Client: How does a binder hold a surface where charged helix side chains lie beside the nonpolar groups and backbone of a strand? That is the problem posed by this site on dolichyl-phosphate beta-glucosyltransferase from Acidobacteriota.

The target sequence is: MHSPRLSVVIPAFNEAGRLPQTLERIAAYLTAKAELLPAEVVVVNDGSTDATAAVASAWQPPPGLSLVLHSLPQNRGKGAAVRAGLALASGELVLITDADLATPIEELEKLLPYANAVACGSRAVDRRLIFKKQPFLRDRLGRAFNVALRLLGLTQLRDTQCGFKLLPGALARELSAELTFDGFIYDVELLTRAQRRGFAVVEVPVRWAHVEASRVKPLRDGLAMLADALRLRLKLWREGPKACRKGEKRG

The starting nanobody is: QVQLVESGGGLAKPGGSLRLSCVATGTISSINTMGWYRQAPGKDRELVAEILSSGSTFYADSVKGRFTISRDDAKNAVYLQMSDLKSEDTAVYYCNIWLATRRGLTIGLDEYWGQGTRVTVSS

Here is the predicted structure of the unmutated complex.
Amino acid sequence: MHSPRLSVVIPAFNEAGRLPQTLERIAAYLTAKAELLPAEVVVVNDGSTDATAAVASAWQPPPGLSLVLHSLPQNRGKGAAVRAGLALASGELVLITDADLATPIEELEKLLPYANAVACGSRAVDRRLIFKKQPFLRDRLGRAFNVALRLLGLTQLRDTQCGFKLLPGALARELSAELTFDGFIYDVELLTRAQRRGFAVVEVPVRWAHVEASRVKPLRDGLAMLADALRLRLKLWREGPKACRKGEKRG
Amino acid sequence: QVQLVESGGGLAKPGGSLRLSCVATGTISSINTMGWYRQAPGKDRELVAEILSSGSTFYADSVKGRFTISRDDAKNAVYLQMSDLKSEDTAVYYCNIWLATRRGLTIGLDEYWGQGTRVTVSS
Repeated sequence: MHSPRLSVVIPAFNEAGRLPQTLERIAAYLTAKAELLPAEVVVVNDGSTDATAAVASAWQPPPGLSLVLHSLPQNRGKGAAVRAGLALASGELVLITDADLATPIEELEKLLPYANAVACGSRAVDRRLIFKKQPFLRDRLGRAFNVALRLLGLTQLRDTQCGFKLLPGALARELSAELTFDGFIYDVELLTRAQRRGFAVVEVPVRWAHVEASRVKPLRDGLAMLADALRLRLKLWREGPKACRKGEKRG
Repeated sequence: QVQLVESGGGLAKPGGSLRLSCVATGTISSINTMGWYRQAPGKDRELVAEILSSGSTFYADSVKGRFTISRDDAKNAVYLQMSDLKSEDTAVYYCNIWLATRRGLTIGLDEYWGQGTRVTVSS
């Protein structure tokens, strides 16, 4: 059996309107990049109530690409969809990306130099964010949350919540068995567990197109994320360092 | 202690050409992305072009087809060949680089900027 060079994992919830265009753009990029082929696109439908699964199923991948479509029976959250996608991804490299392509697929090239690590696209290191001021409260809450993560020893990154990440396929499959959080904190869990296995994490500045339509309720979601961060810290403490030593076998 | 030394700016006539150069000096680790930004009077700084360590390039729509970015890794240099200059290209142009430094299990990309070189396009 031939393993793909790359798996593109796309968690999707109610993305019927965006997904066909997203798949077309990914296909156009990948078919022009012979070094990344063969590739698979893994769409994880997180219990959508619209035609998301149907539009994904109708997509006919061009030569060199294949589709893996997996539907969760109900909406469980982005972390659950990503975890399922990582378990299904068979590529030597795995890219996690959002269905809205807020980060253009072409930015993958910036992450490829770090294919032996977990490379995260980051909006926080780009000084051009000054040109696109977000609401003051949302910006302040995001910074406060990051400080809380650093105090808990869960990150050294400026932006842990970007949905554009590249990692080794073997690591992705191992993490799929370890990831436990279904909500937005899954990003932090993924990065923390990768580091505990001895993998480096890199924050790579990427272009980010503002995509309006966030339905996030800042206060409610922020409190839930903080509670999950505390649960993650406690879970890692109970597991101890030995549970996260898989990466040491490689070096 | 990394310094970016820019050159090549100045006056040009519409339709003319200029070539900007930027050389990084000091303790240079691994250079990841190199690029050029510009800031016109009264406007925000905007990306003009960037070039990756792979040689792949990206251009803003306003300069696509007219400007060419290139890099010379042996000299730690990045260049911007500007052709068919227009008055709206008048701005201060800034060199930008990202250096990758490993810090344990985190790879940090640190951003450096040049002081800027003025380009003025007028008849």

Consultant: Charged groups need partners or water, while nonpolar ones tend toward burial. Every structure and outcome here is a computed estimate, not a measurement. Numbering runs sequentially along each chain, without an antibody scheme.

Client: What does I107L do in the binder's CDR3?

Consultant: Predicted affinity decreases. I107 rests against the target's Y114, A200 and V202, and its backbone hydrogen-bonds to that of V201. With leucine, no reliable binding arrangement emerges. Isoleucine branches nearer the backbone, which may suit both this spot and strand-like pairing. The starting design remains the incumbent.

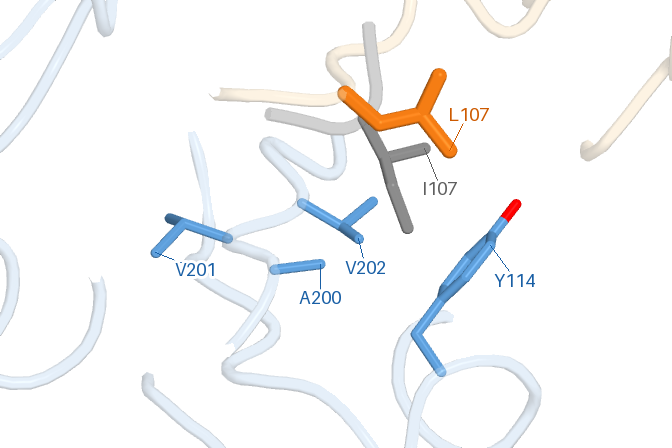
I107L is shown near target Y114, A200, V201 and V202, with the old side chain gray, the new one orange and target residues blue. Here and below, any dashes link polar atoms that lie close in one sampled model; a bond that most other predictions lack is treated as absent in the text.

Client: And S56D/F58V in CDR2?

Consultant: The modelled interaction gets weaker. Originally S56 hydrogen-bonds to target E109 and F58 lies against target R207, but the variant cannot be placed with confidence. Aspartate could repel E109 and valine offers less surface, though their effects cannot be separated. Neither is kept.

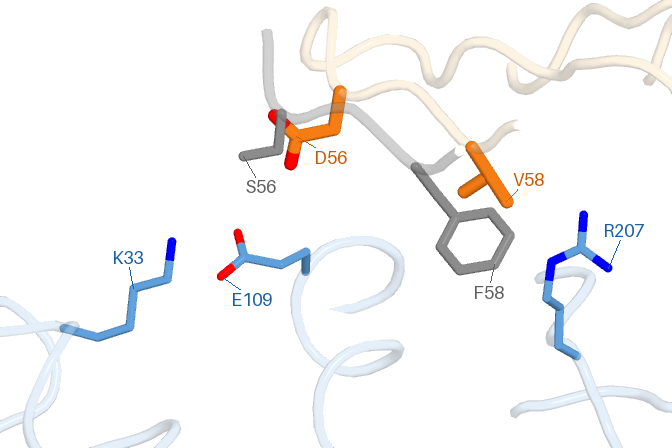
S56D/F58V is shown with target K33, E109 and R207.

Client: What about E50D, also in CDR2?

Consultant: The modelled interface deteriorates, so E50 stays. It forms a salt bridge with target K110, despite the like charge of target E107 nearby. The variant's position is uncertain, but aspartate may simply be too short to reach the lysine.

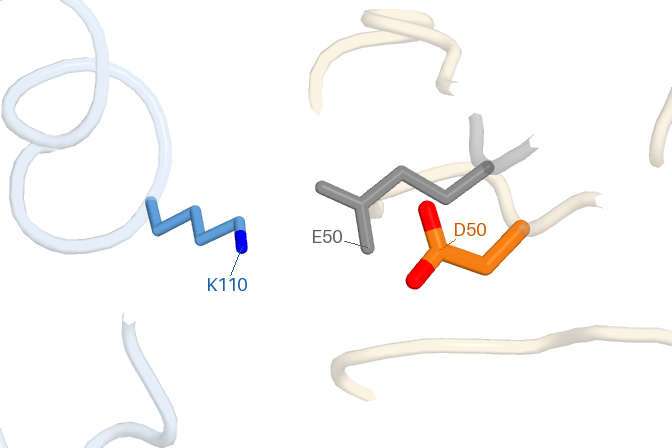
E50D is shown with target K110.

Client: How does N32H/S56F, spanning CDR1 and CDR2, fare?

Consultant: Predicted affinity increases greatly, making this the incumbent. N32 hydrogen-bonds to target Y114, whereas H32 lies against Y114 and K110 and hydrogen-bonds to the K110 backbone. F56 replaces serine's hydrogen bond to E109 with packing. The binder's S54 also loses its bond to E109, while F58 gains contact with K110. Covering the carbon-rich stems of charged residues plausibly helps, but neither substitution can take the credit alone.

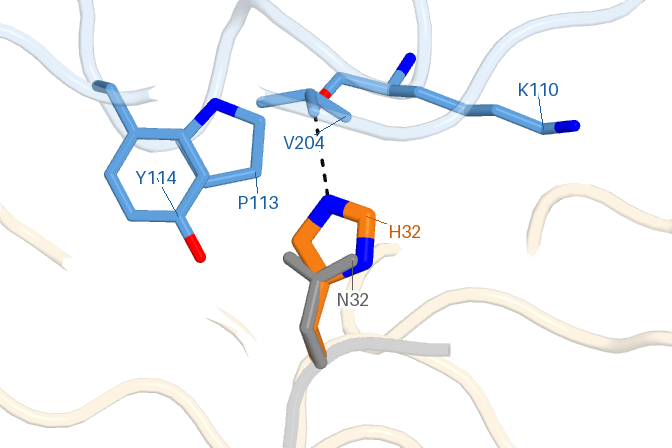
N32H is shown with target K110, P113, Y114 and V204.

Client: What happens with T57A in CDR2?

Consultant: The modelled interface improves, and A57 joins the incumbent. Neither threonine nor alanine touches the target consistently, so the contacts do not explain the gain.

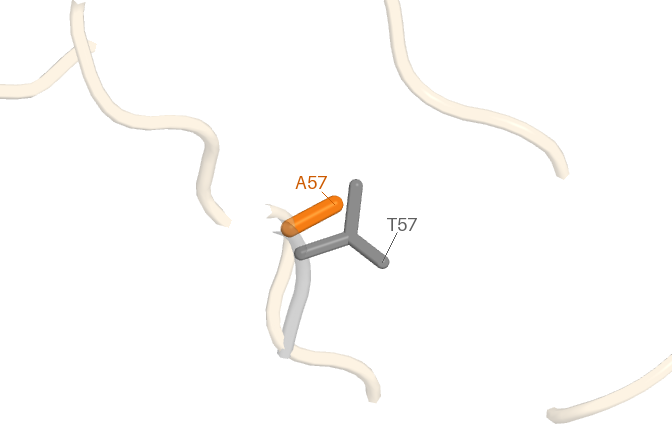
T57A is shown with no target residue close enough to draw.

Client: And F58M next door?

Consultant: That weakens the modelled interaction. In the incumbent, F58 lies against target E106 and K110, while methionine retains only K110. A flat ring probably spans these helix residues better than a flexible chain, and F58 stays.

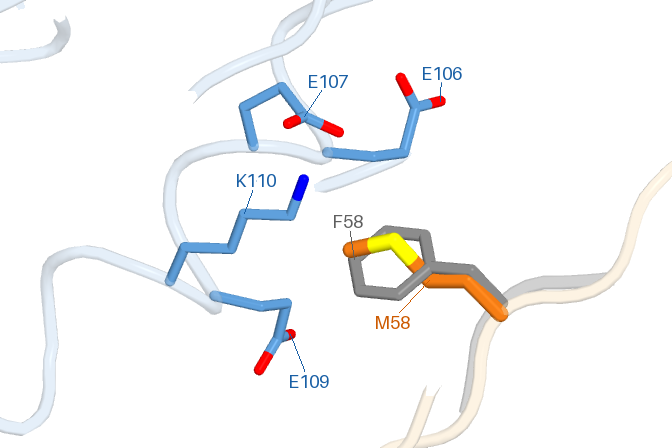
F58M is shown with target E106, E107, E109 and K110.

Client: What does F58Y give?

Consultant: A decrease in predicted affinity, so it is dropped. Tyrosine hydrogen-bonds to the target's E106 backbone and touches K110 and R207, but loses phenylalanine's packing on E106. The new bond may not repay the cost of repositioning the ring or taking a hydroxyl out of water.

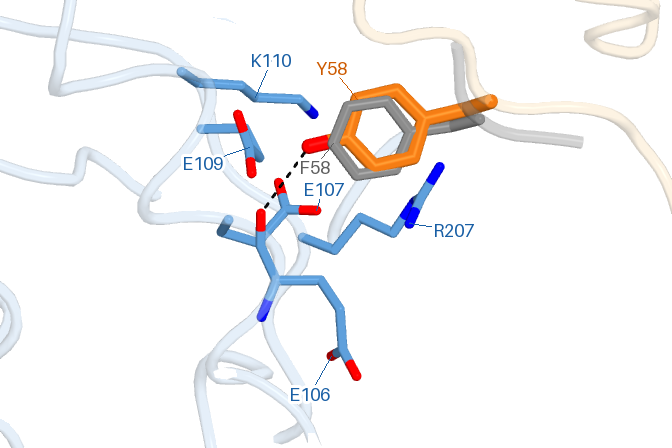
F58Y is shown with target E106, E107, E109, K110 and R207.

Client: How about the same substitution at the other CDR2 ring, F56Y?

Consultant: Predicted affinity is essentially unchanged. Both rings lie against target E109, and the hydroxyl adds no bond, so it appears merely tolerated. The incumbent keeps F56.

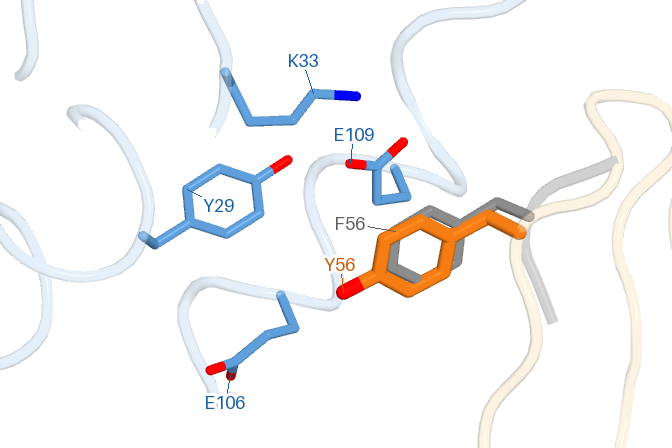
F56Y is shown with target Y29, K33, E106 and E109.

Client: What follows from F56H/I107Y?

Consultant: The modelled interface deteriorates sharply, and both are discarded. The incumbent has F56 on target E109 and I107 among Y114, A200 and V202, but the variant has no dependable placement. Tyrosine may crowd a spot where leucine also fares poorly, although the more polar H56 could contribute.

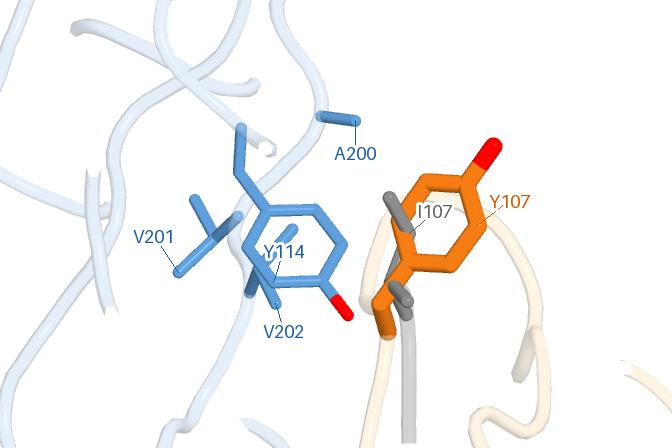
I107Y is shown with target Y114, A200, V201 and V202.

Client: And H32F in CDR1?

Consultant: Predicted affinity goes down, leaving H32 in place. Phenylalanine keeps the packing on target K110 and Y114 and adds V204 and P205, but cannot make histidine's hydrogen bond to the K110 backbone. That suggests a polar partner is worth more here than extra nonpolar contact.

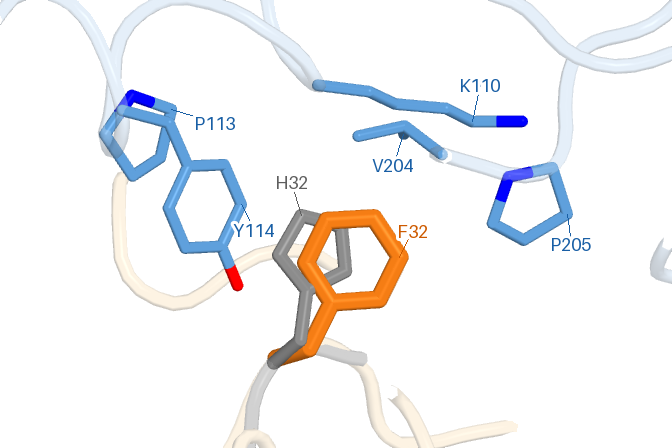
H32F is shown with target K110, P113, Y114, V204 and P205.

Client: What about its neighbor, with T33S?

Consultant: The modelled interaction gets stronger, and this variant becomes the incumbent. Neither residue has a lasting target contact, and the binder's T106 even loses a hydrogen bond to target Q195. An effect on loop shape is possible, but the contacts leave the result unexplained.

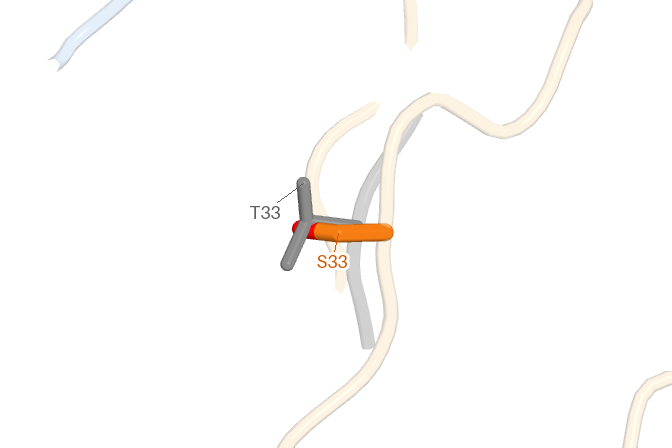
T33S is shown with no target residue close enough to draw.

Client: Back in CDR2, how does F58N do?

Consultant: It lowers predicted affinity and is not kept. Where phenylalanine covers target E106 and K110, the small, polar asparagine only grazes K110. The binder's A100 gains contact with target Y114, apparently too little to compensate.

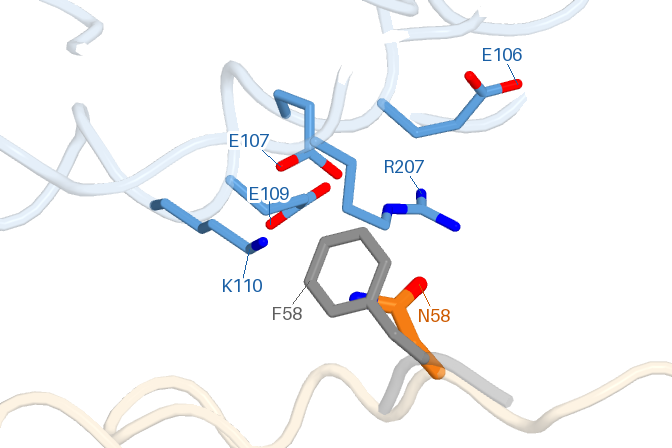
F58N is shown with target E106, E107, E109, K110 and R207.

Client: And F58L?

Consultant: The modelled interface deteriorates, so F58 remains. Leucine likewise loses E106 and scarcely reaches K110, with A100 again meeting Y114. Being nonpolar seems insufficient. Taken together, the variants here point to a broad ring without a hydroxyl.

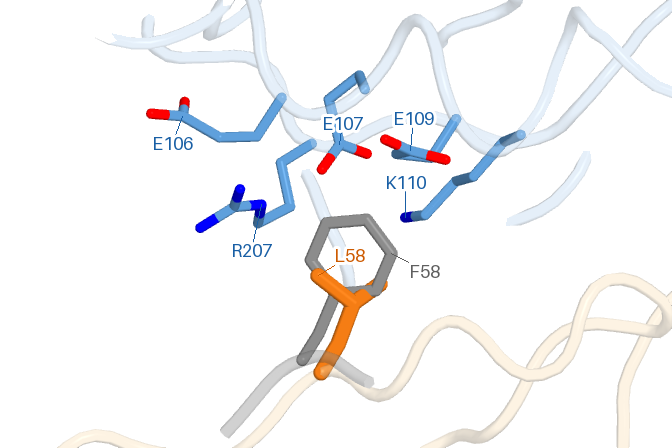
F58L is shown with target E106, E107, E109, K110 and R207.

Client: What does L105G do in CDR3?

Consultant: The modelled interaction weakens, and the incumbent stands. Glycine preserves the backbone hydrogen bonds to target Q195 and V201 but gives up leucine's packing on Q195, G198 and A200. The binder's T106 picks up contact with target Q156. Leucine's side chain probably contributes in its own right, and glycine may also loosen the loop.

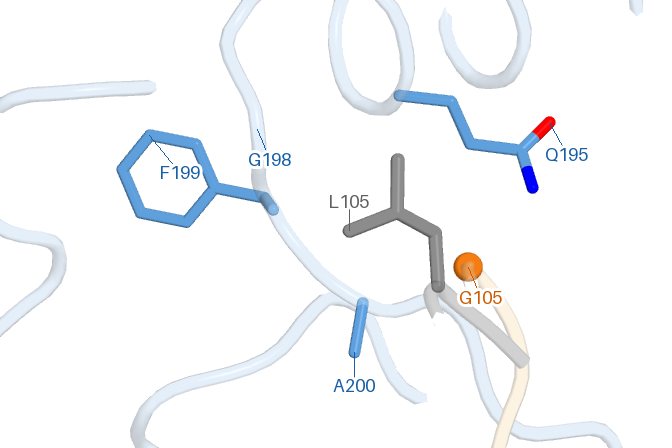
L105G is shown with target Q195, G198, F199 and A200.

Client: And W98K in the same loop?

Consultant: Predicted affinity decreases steeply, so W98 stays. Tryptophan covers target V125, D126 and P205, while lysine finds no stable partner, not even the acidic D126. The binder's H32 also loses its packing on Y114, and L105 its packing on A200, suggesting that the large ring helps seat the whole nanobody.

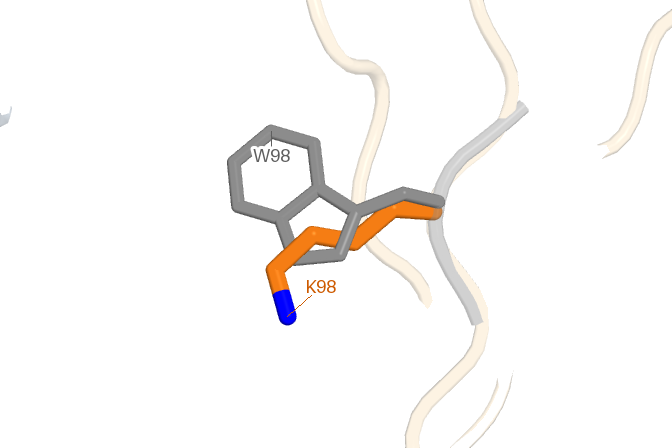
W98K is shown with the old binder laid onto the new pose and no target residue close enough to draw.

Client: How does H32W/L52R, in CDR1 and CDR2, turn out?

Consultant: The modelled interaction is far weaker, and neither is kept. In the incumbent, H32 touches target K110 and Y114 and now hydrogen-bonds to Y114, while L52 lies against E109 and K110. The variant yields no trustworthy arrangement. Tryptophan may be too bulky and arginine may be repelled by K110, but either could be responsible.

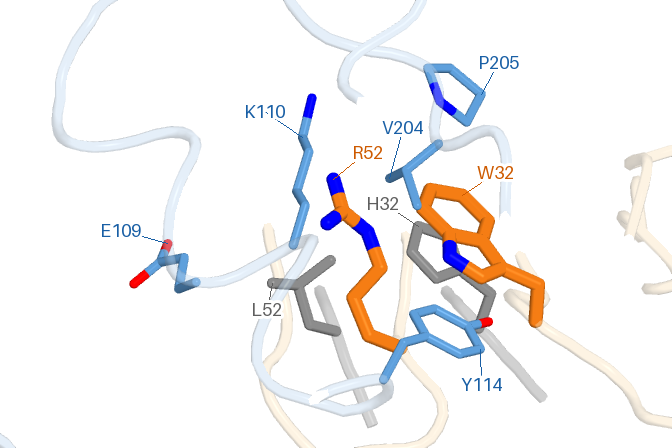
H32W/L52R is shown with target E109, K110, Y114, V204 and P205.

Client: Which design comes out best overall?

Consultant: The one carrying N32H/T33S/S56F/T57A. Its predicted affinity is far above the starting design's, and its interface is modelled with confidence.

Its sequence is: QVQLVESGGGLAKPGGSLRLSCVATGTISSIHSMGWYRQAPGKDRELVAEILSSGFAFYADSVKGRFTISRDDAKNAVYLQMSDLKSEDTAVYYCNIWLATRRGLTIGLDEYWGQGTRVTVSS

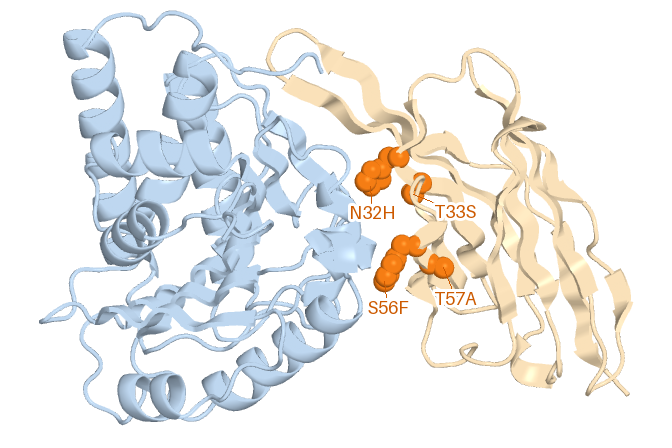
The final complex is shown with the target pale blue, the binder pale orange and the side chains of N32H/T33S/S56F/T57A as orange spheres.

Client: So what does this target want from a binder?

Consultant: Along the target's E106, E109 and K110, the predictions favor broad packing plus a well-placed charge. That means phenylalanine at binder position 58, phenylalanine or tyrosine at 56, and a full-length glutamate at 50 to reach K110. L52 packs there too, though it is never varied alone. At 32 they favor histidine, a compact ring able to hydrogen-bond beside K110 and Y114.

In CDR3 they favor tryptophan at 98 over target V125, D126 and P205, with leucine at 105 and isoleucine at 107 supplying nonpolar packing while their backbones pair with target V201. The smaller S33 and A57 are preferred for reasons the contacts do not reveal.

The predictions argue against shortening E50, stripping the side chain from L105, putting lysine at 98, or assuming that a similar residue can stand in for F58 or I107. Extra contact is no guarantee either, as phenylalanine at 32 and tyrosine at 58 both make new contacts yet lower predicted affinity.